The target is a DUF4116 domain-containing protein from Streptobacillus moniliformis, or possibly one domain of it. Its binding site spans helices and loops, with aromatic side chains set among charged ones.

Target sequence: NGGSLEYASDRLKDDEKIVLEAVKRYGWSLKYASDRLKDDKEVVLETIERYGWSLEYASDRLKDDEEIVLEAVKNNSLSLDYASDRLKND

The starting design, a 92-residue minibinder: SIELYLEVFLESAKEFLKKLKEKDPELASAIESLKNSFINKEISPDDFEAALEKYVEKILSKYGDDDELINMMGEAAFNAKALAKAIKKAAQ

In silico complex, binder last:
């Protein structure tokens, strides 16, 4: 099943290598990653390059990151709804 | 604008339904009917979102190992929810 990170242990949801493999395959995998990895710019950028709509699951800090938001919006323009208020006005 | 939300939703829905039809034409037809009912304002955004969630769960259950199909669904469902939210906001 492609959604296997959902059922993984908390330790595996916090394993950068496991999560990176999962997000490359499924955009939804970021939803189930640990909060630390949702705040990891490499993990989040890898996800949104393919699945801009996954910006929803990134940390608030990364939703205010110009590089992250530009890449997400390039992939799916509606992703702007999940950017910080500062970037929505830009 | 609502027009942008609609355009983005319809394109992703079209691509997803095209792919789903190859695997499950009856389910694709049911979801297309749901989409048309929403676009034609025959059901509320809330009723649309509730029905959408049921179909998402069903597709995950039946086709959860089809990575391409599931990711196409993820994009279409995200766009659908964004459109529904925009319509509700505009009605306020």
């Amino acid at each position: 099943n492609g959604g296997s990170l959902e059922y993984a242990s908390d330790r595996l949801k916090d394993d950068e290598k496991i999560v990176l493999e999962a997000v490359k395959r499924y955009g939804w995998s970021l939803k189930y990653a640990s909060d630390r990895l949702k705040d990891d710019k490499e993990v989040v950028l890898e996800t949104i390059e393919r699945y801009g709509w996954s910006l929803e699951y990134a940390s608030d800090r990364l939703k205010d990151d110009e590089e992250i938001v530009l890449e997400a919006v390039k992939n799916n323009s509606l992703s702007l709804d999940y950017a910080s208020d500062r970037l929505k006005n830009d | 604008s609502i027009e942008l939300y609609l355009e983005v939703f319809l394109e992703s829905a079209k691509e997803f339904l095209k792919k789903l039809k190859e695997k499950d034409p009856e389910l694709a037809s049911a979801i297309e009917s749901l989409k048309n009912s929403f676009i034609n304002k025959e059901i509320s955004p809330d009723d649309f979102e509730a029905a959408l969630e049921k179909y998402v769960e069903k597709i995950l259950s039946k086709y959860g190992d089809d990575d391409e199909l599931i990711n196409m669904m993820g994009e279409a469902a995200f766009n659908a929810k964004a459109l529904a939210k925009a319509i509700k906001k505009a009605a306020q």

Every structure and effect on binding described here comes from computation, with no experiment behind it. Mutations are always in the binder, and each mutant is built on the running best and compared with it.

What happens with D to N at position 66, N to D at 71 and E to K at 75? Binder D66 has no steady contact, N71 hydrogen-bonds to target Y51 and the backbone of R25 and G27, and E75 lies against target W53. The mutant is predicted to impair binding greatly. It has no reliable pose. Aspartate cannot donate hydrogen bonds as asparagine does, which may matter, but the mutations are not tested separately.

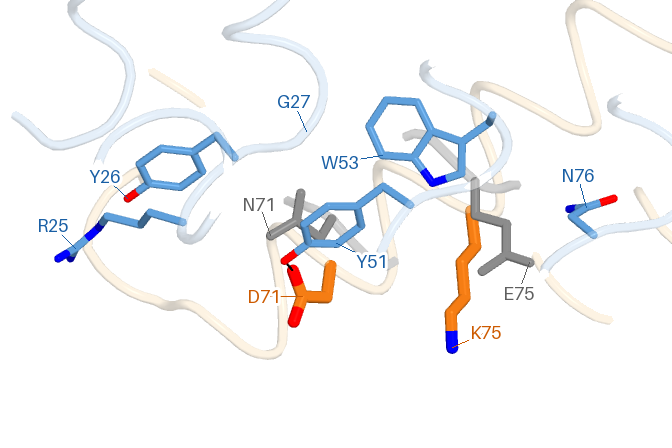
N to D at 71 and E to K at 75 near target R25, Y26, Y51 and W53, with old side chains gray, new ones orange and target residues blue. Only one of the repeated predictions is pictured each time, with dashes for its possible hydrogen bonds; the text counts only contacts that most of the models share.

How about V to L at position 8? In helix 1, the valine rests on target L78. Binding is predicted to be impaired. The binder cannot be placed with confidence; perhaps the longer leucine crowds this contact.

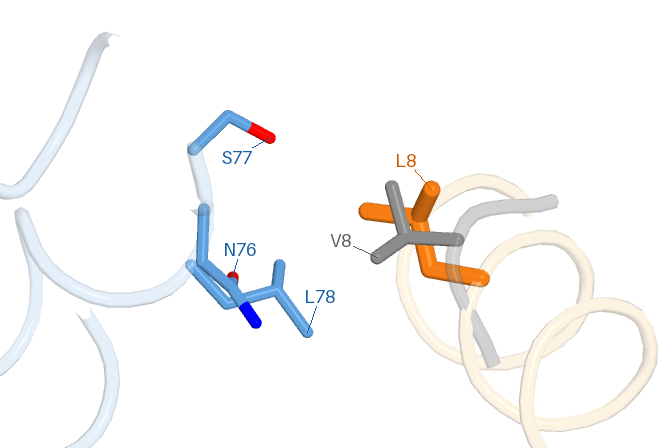
V to L at 8, with target N76, S77 and L78.

What does F to I at position 78 do? This helix 4 phenylalanine packs against target W53, N76, L78, S79 and Y82. The prediction is severely impaired binding. No dependable pose emerges, and a branched side chain probably cannot replace a flat ring among these aromatics.

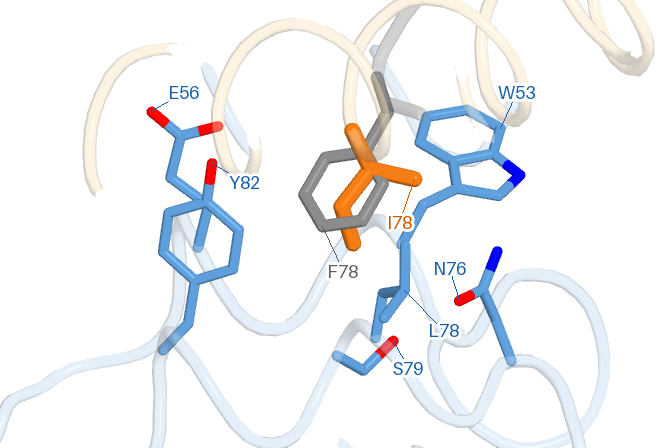
F to I at 78, with target W53, N76, L78 and Y82.

And D to P at position 67? At the start of helix 4, the aspartate forms a salt bridge with target R25 and a hydrogen bond with Y26. Proline is predicted to improve binding greatly, and this mutant becomes the running best. It packs against both residues without either polar bond. Its rigid ring may steady the first turn of the helix.

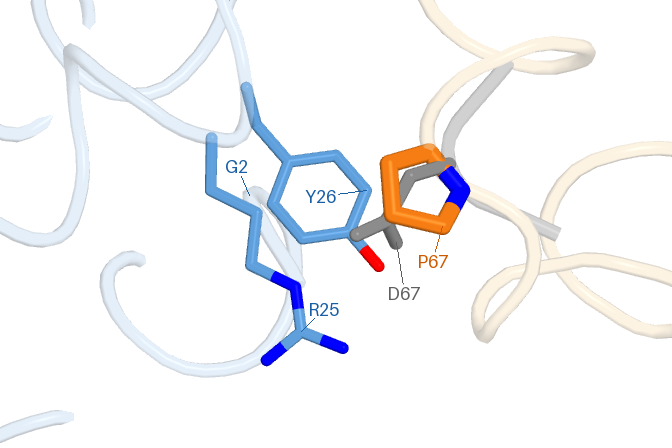
D to P at 67, with target R25 and Y26.

What follows from Y to F at position 5, L to F at 60 and E to V at 75? Binder Y5 touches target L78 and hydrogen-bonds to D81, while L60 meets target W28 and E75 meets W53. Together they are predicted to impair binding sharply. The pose is too uncertain to show which mutation is responsible.

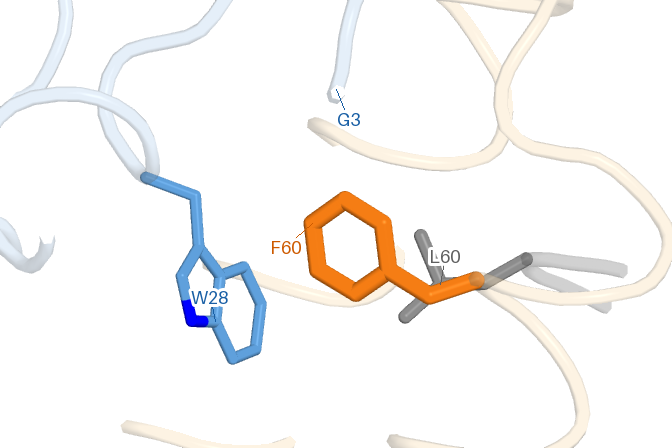
L to F at 60, with target G3 and W28.

What about V to A at position 56, G to K at 64 and D to S at 65? The valine contacts target W28, the loop glycine's backbone hydrogen-bonds to target Y26, and the aspartate grazes target N1 and Y26. This combination is predicted to impair binding. Binder K64 keeps the backbone bond and reaches target N1, and S65 skims Y26, but A56 loses W28. That gap, or losing a flexible glycine, could be the cost.

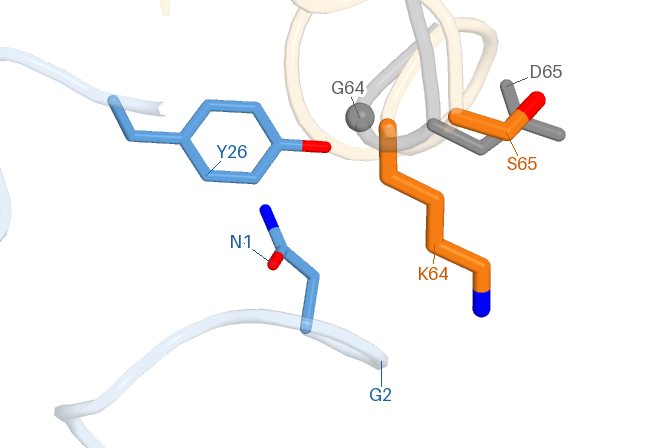
G to K at 64 and D to S at 65, with target N1, G2 and Y26.

How does E to M at position 75 fare? The glutamate lies along target W53. A large impairment of binding is predicted. Methionine still touches W53, while binder A82 slips off target L78. These contacts do little to explain so large an effect.

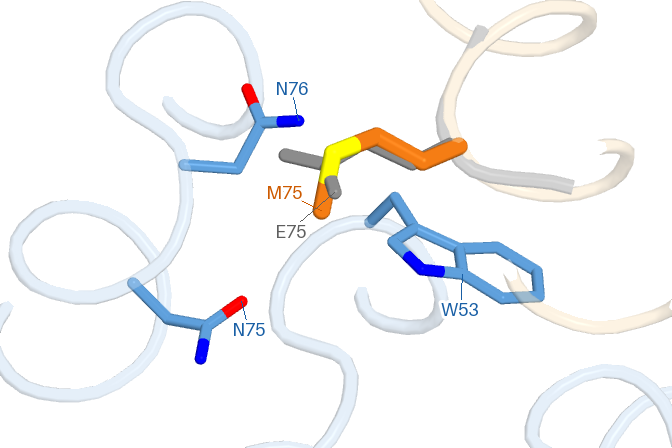
E to M at 75, with target W53 and N76.

What comes of M to A at position 73? The methionine leans on target W28. Predicted binding is essentially unchanged, and the running best stands. Alanine hardly reaches W28, suggesting that this contact contributes little.

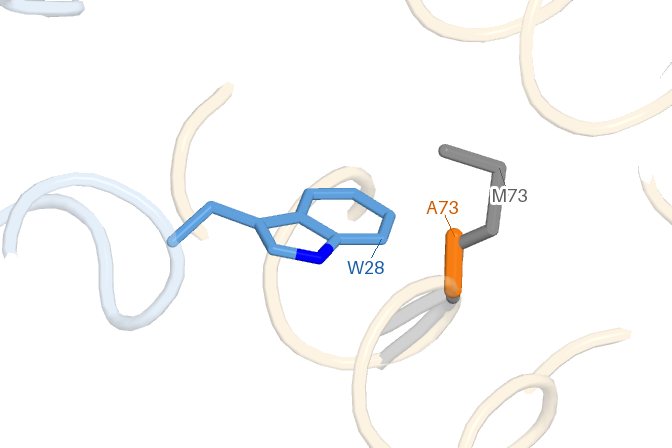
M to A at 73, with target W28.

What of D to Y at position 65, E to Y at 75 and F to H at 78? The aspartate brushes target N1 and Y26, the glutamate touches W53, and the phenylalanine sits among W53, L78, Y82 and their neighbors. The set is predicted to impair binding markedly. Yet binder H78 hydrogen-bonds to target E56 and Y57, Y75 contacts target W53 and N76, and K81 gains a salt bridge to target E56. Binder Y65 only grazes Y26. The contacts leave the loss unexplained.

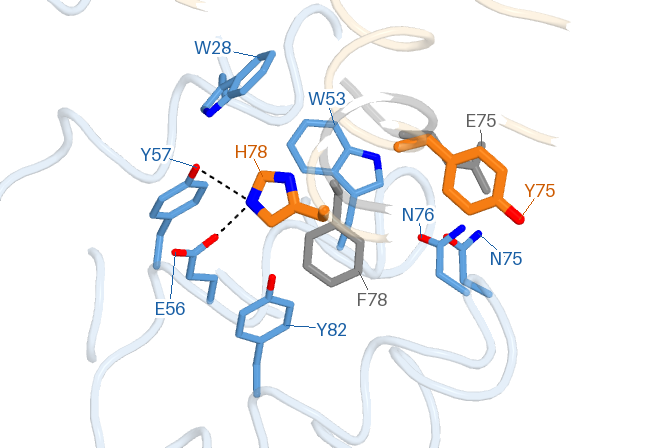
F to H at 78 and E to Y at 75, with target W28, W53, E56, Y57 and N76.

What happens with K to S at position 54, F to H at 78 and A to V at 82? The lysine has no steady contact, the phenylalanine lies against target W53 and Y82, among others, and the alanine touches target L78. These mutations are predicted to improve binding, and all are carried forward. Histidine again hydrogen-bonds to target E56 and Y57 and packs among the aromatics, while valine covers target L78, D81 and Y82. Binder S54 stays clear. Binder K81 and K85 pair with target E56 and D81, though K85 nears the like-charged target K88 and binder Y5 leaves D81. A polar ring and fuller packing may both help. The previous mutant's trouble may therefore lie in its tyrosines.

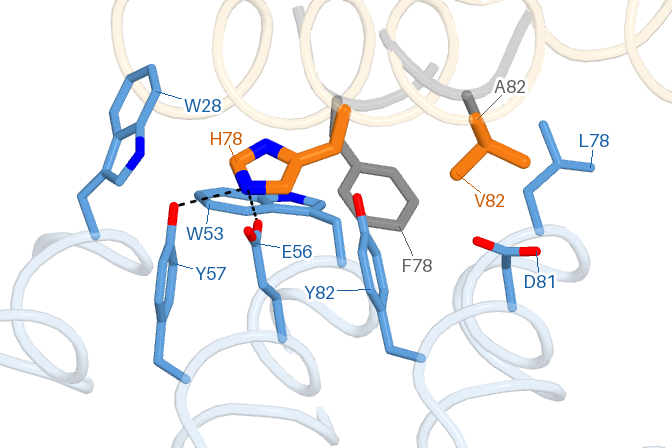
F to H at 78 and A to V at 82, with target W53, E56, Y57, L78, D81 and Y82.

How do L to Y at position 4, L to R at 60 and K to R at 89 turn out? Only L60, in helix 3, has a steady contact, with target W28. Improved binding is predicted, making this the running best. Binder Y4 hydrogen-bonds to target S77 and touches L78. Binder R60 keeps W28 while adding a salt bridge to target E6 and a hydrogen bond to Y32, and R89 pairs with target D81. Binder P67 loses target R25. Arginine plausibly suits 60 because its stem packs while its tip reaches polar partners, though the credit cannot be divided.

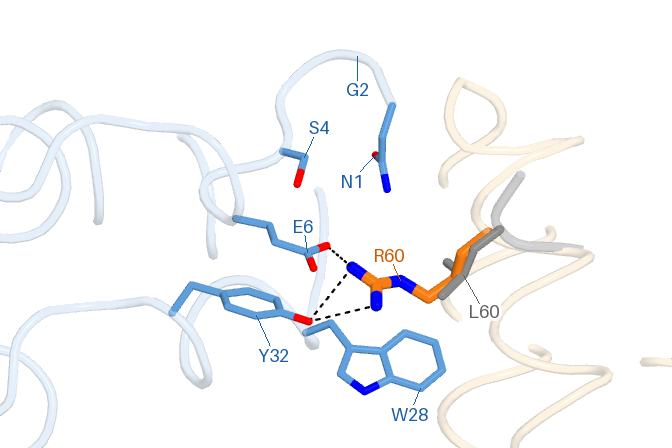
L to R at 60, with target E6, W28 and Y32.

And M to Y at position 73, V to Y at 82 and R to A at 89? The methionine touches target W28, the valine covers L78, D81 and Y82, and the arginine pairs with D81. They are predicted to impair binding heavily. Binder Y73 keeps W28, but A89 loses the salt bridge. The tyrosine at 82 adds target S79, while binder H78 stops packing on target E56 and Y82, so the extra bulk may displace the histidine.

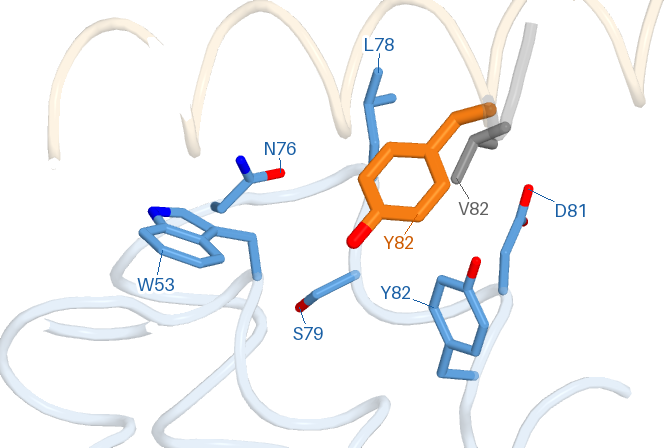
V to Y at 82, with target L78, S79, D81 and Y82.

What results from Y to K at position 5, E to K at 26 and K to R at 85? The tyrosine contacts target L78, the glutamate has no steady partner, and the lysine forms a salt bridge with target D81. Predicted binding hardly moves, and the mutant is set aside. Binder K5 still meets L78, while R85 gives up the bridge and skims target Y82. Neither the ring at 5 nor that bridge appears essential.

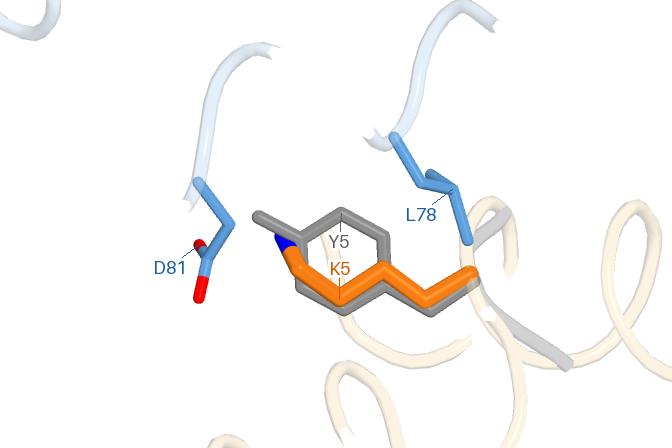
Y to K at 5, with target L78 and D81.

What about M to A at position 73, A to Y at 77 and L to V at 83? Of these, only the methionine steadily touches the target, at W28. The trio is predicted to improve binding and is carried forward. Binder A73 and Y77 merely brush W28, and V83 has no steady contact. Binder H78 gains a backbone hydrogen bond to target Y82 and P67 regains target R25, although Y4 loses target L78 and H78 packs less against E56. Since M to A alone was neutral earlier, the other mutations may contribute by reseating helix 4.

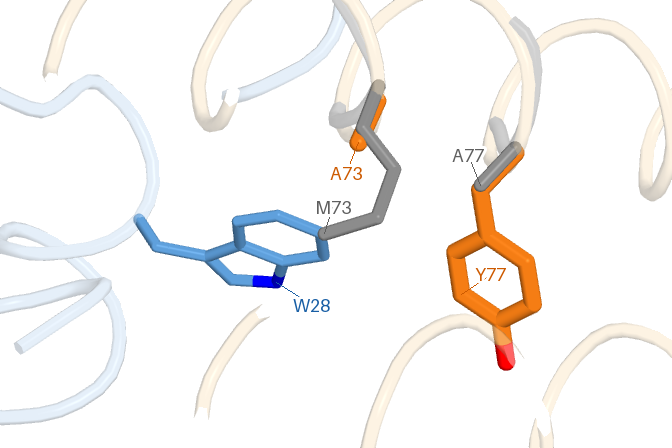
M to A at 73 and A to Y at 77, with target W28.

What does P to N at position 67 do? The proline rests against target R25 and Y26. Asparagine is predicted to impair binding. It keeps only Y26. Proline thus outperforms both aspartate and asparagine, consistent with rigidity mattering here.

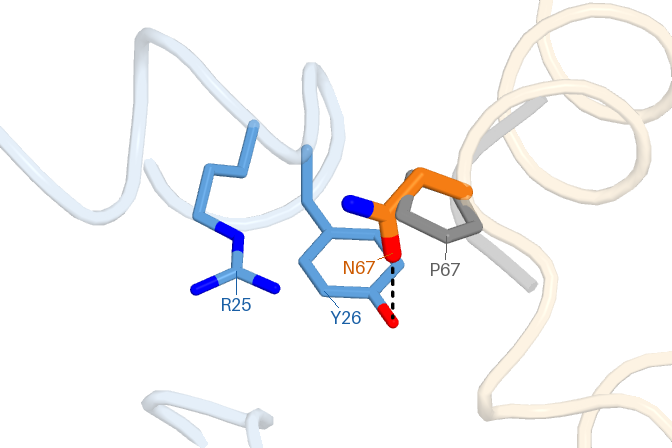
P to N at 67, with target R25 and Y26.

How about D to E at position 65, I to V at 70 and R to K at 89? The aspartate grazes target Y26, the isoleucine packs against Y26 and W28, and the arginine pairs with target D81. Binding is predicted to stay about the same, so the running best is retained. Binder E65 and V70 preserve their contacts, while K89 loses the salt bridge, which seems dispensable.

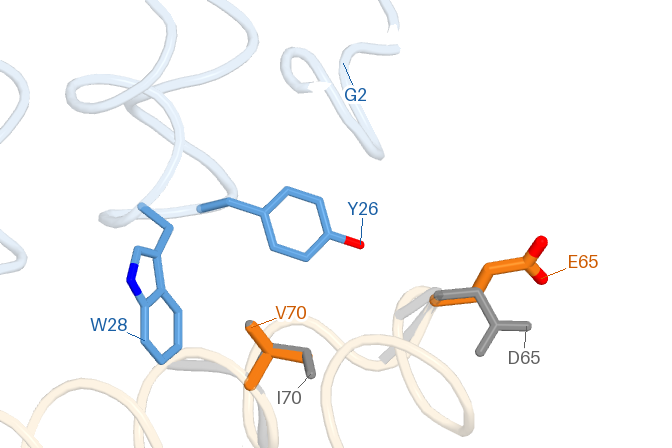
I to V at 70 and D to E at 65, with target Y26 and W28.

The overall best is the mutant that introduced Y77 and V83 alongside A73. It also carries Y4, S54, R60, P67, H78, V82 and R89. Its modelled interface is confident, and it is predicted to bind far better than the start.

Final sequence: SIEYYLEVFLESAKEFLKKLKEKDPELASAIESLKNSFINKEISPDDFEAALESYVEKIRSKYGDDPELINMAGEAYHNAKVVAKAIKRAAQ

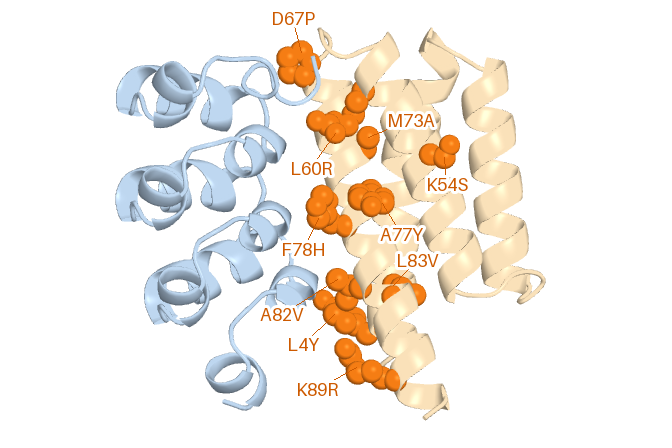
The final complex, with the target pale blue, the binder pale orange and side chains that differ from the start as orange spheres.

Against this target, the predictions favor an interface carried mainly by helix 4. They prefer proline at binder position 67, by target R25 and Y26, and a flat ring at 78, with histidine able to hydrogen-bond to target E56 and Y57. Binder N71 and E75 are worth keeping: N71 supplies hydrogen bonds, and every mutant that replaces E75 is predicted to impair binding greatly. Valine suits 8 and 82 beside target L78, and valine or isoleucine suits 70. With less certain individual credit, the predictions also favor V56 and R60 against target W28, and Y4 by target S77. Positions 5, 85 and 89 look more tolerant. They disfavor leucine at 8, isoleucine at 78, aspartate or asparagine at 67, and possibly a bulky ring at 82.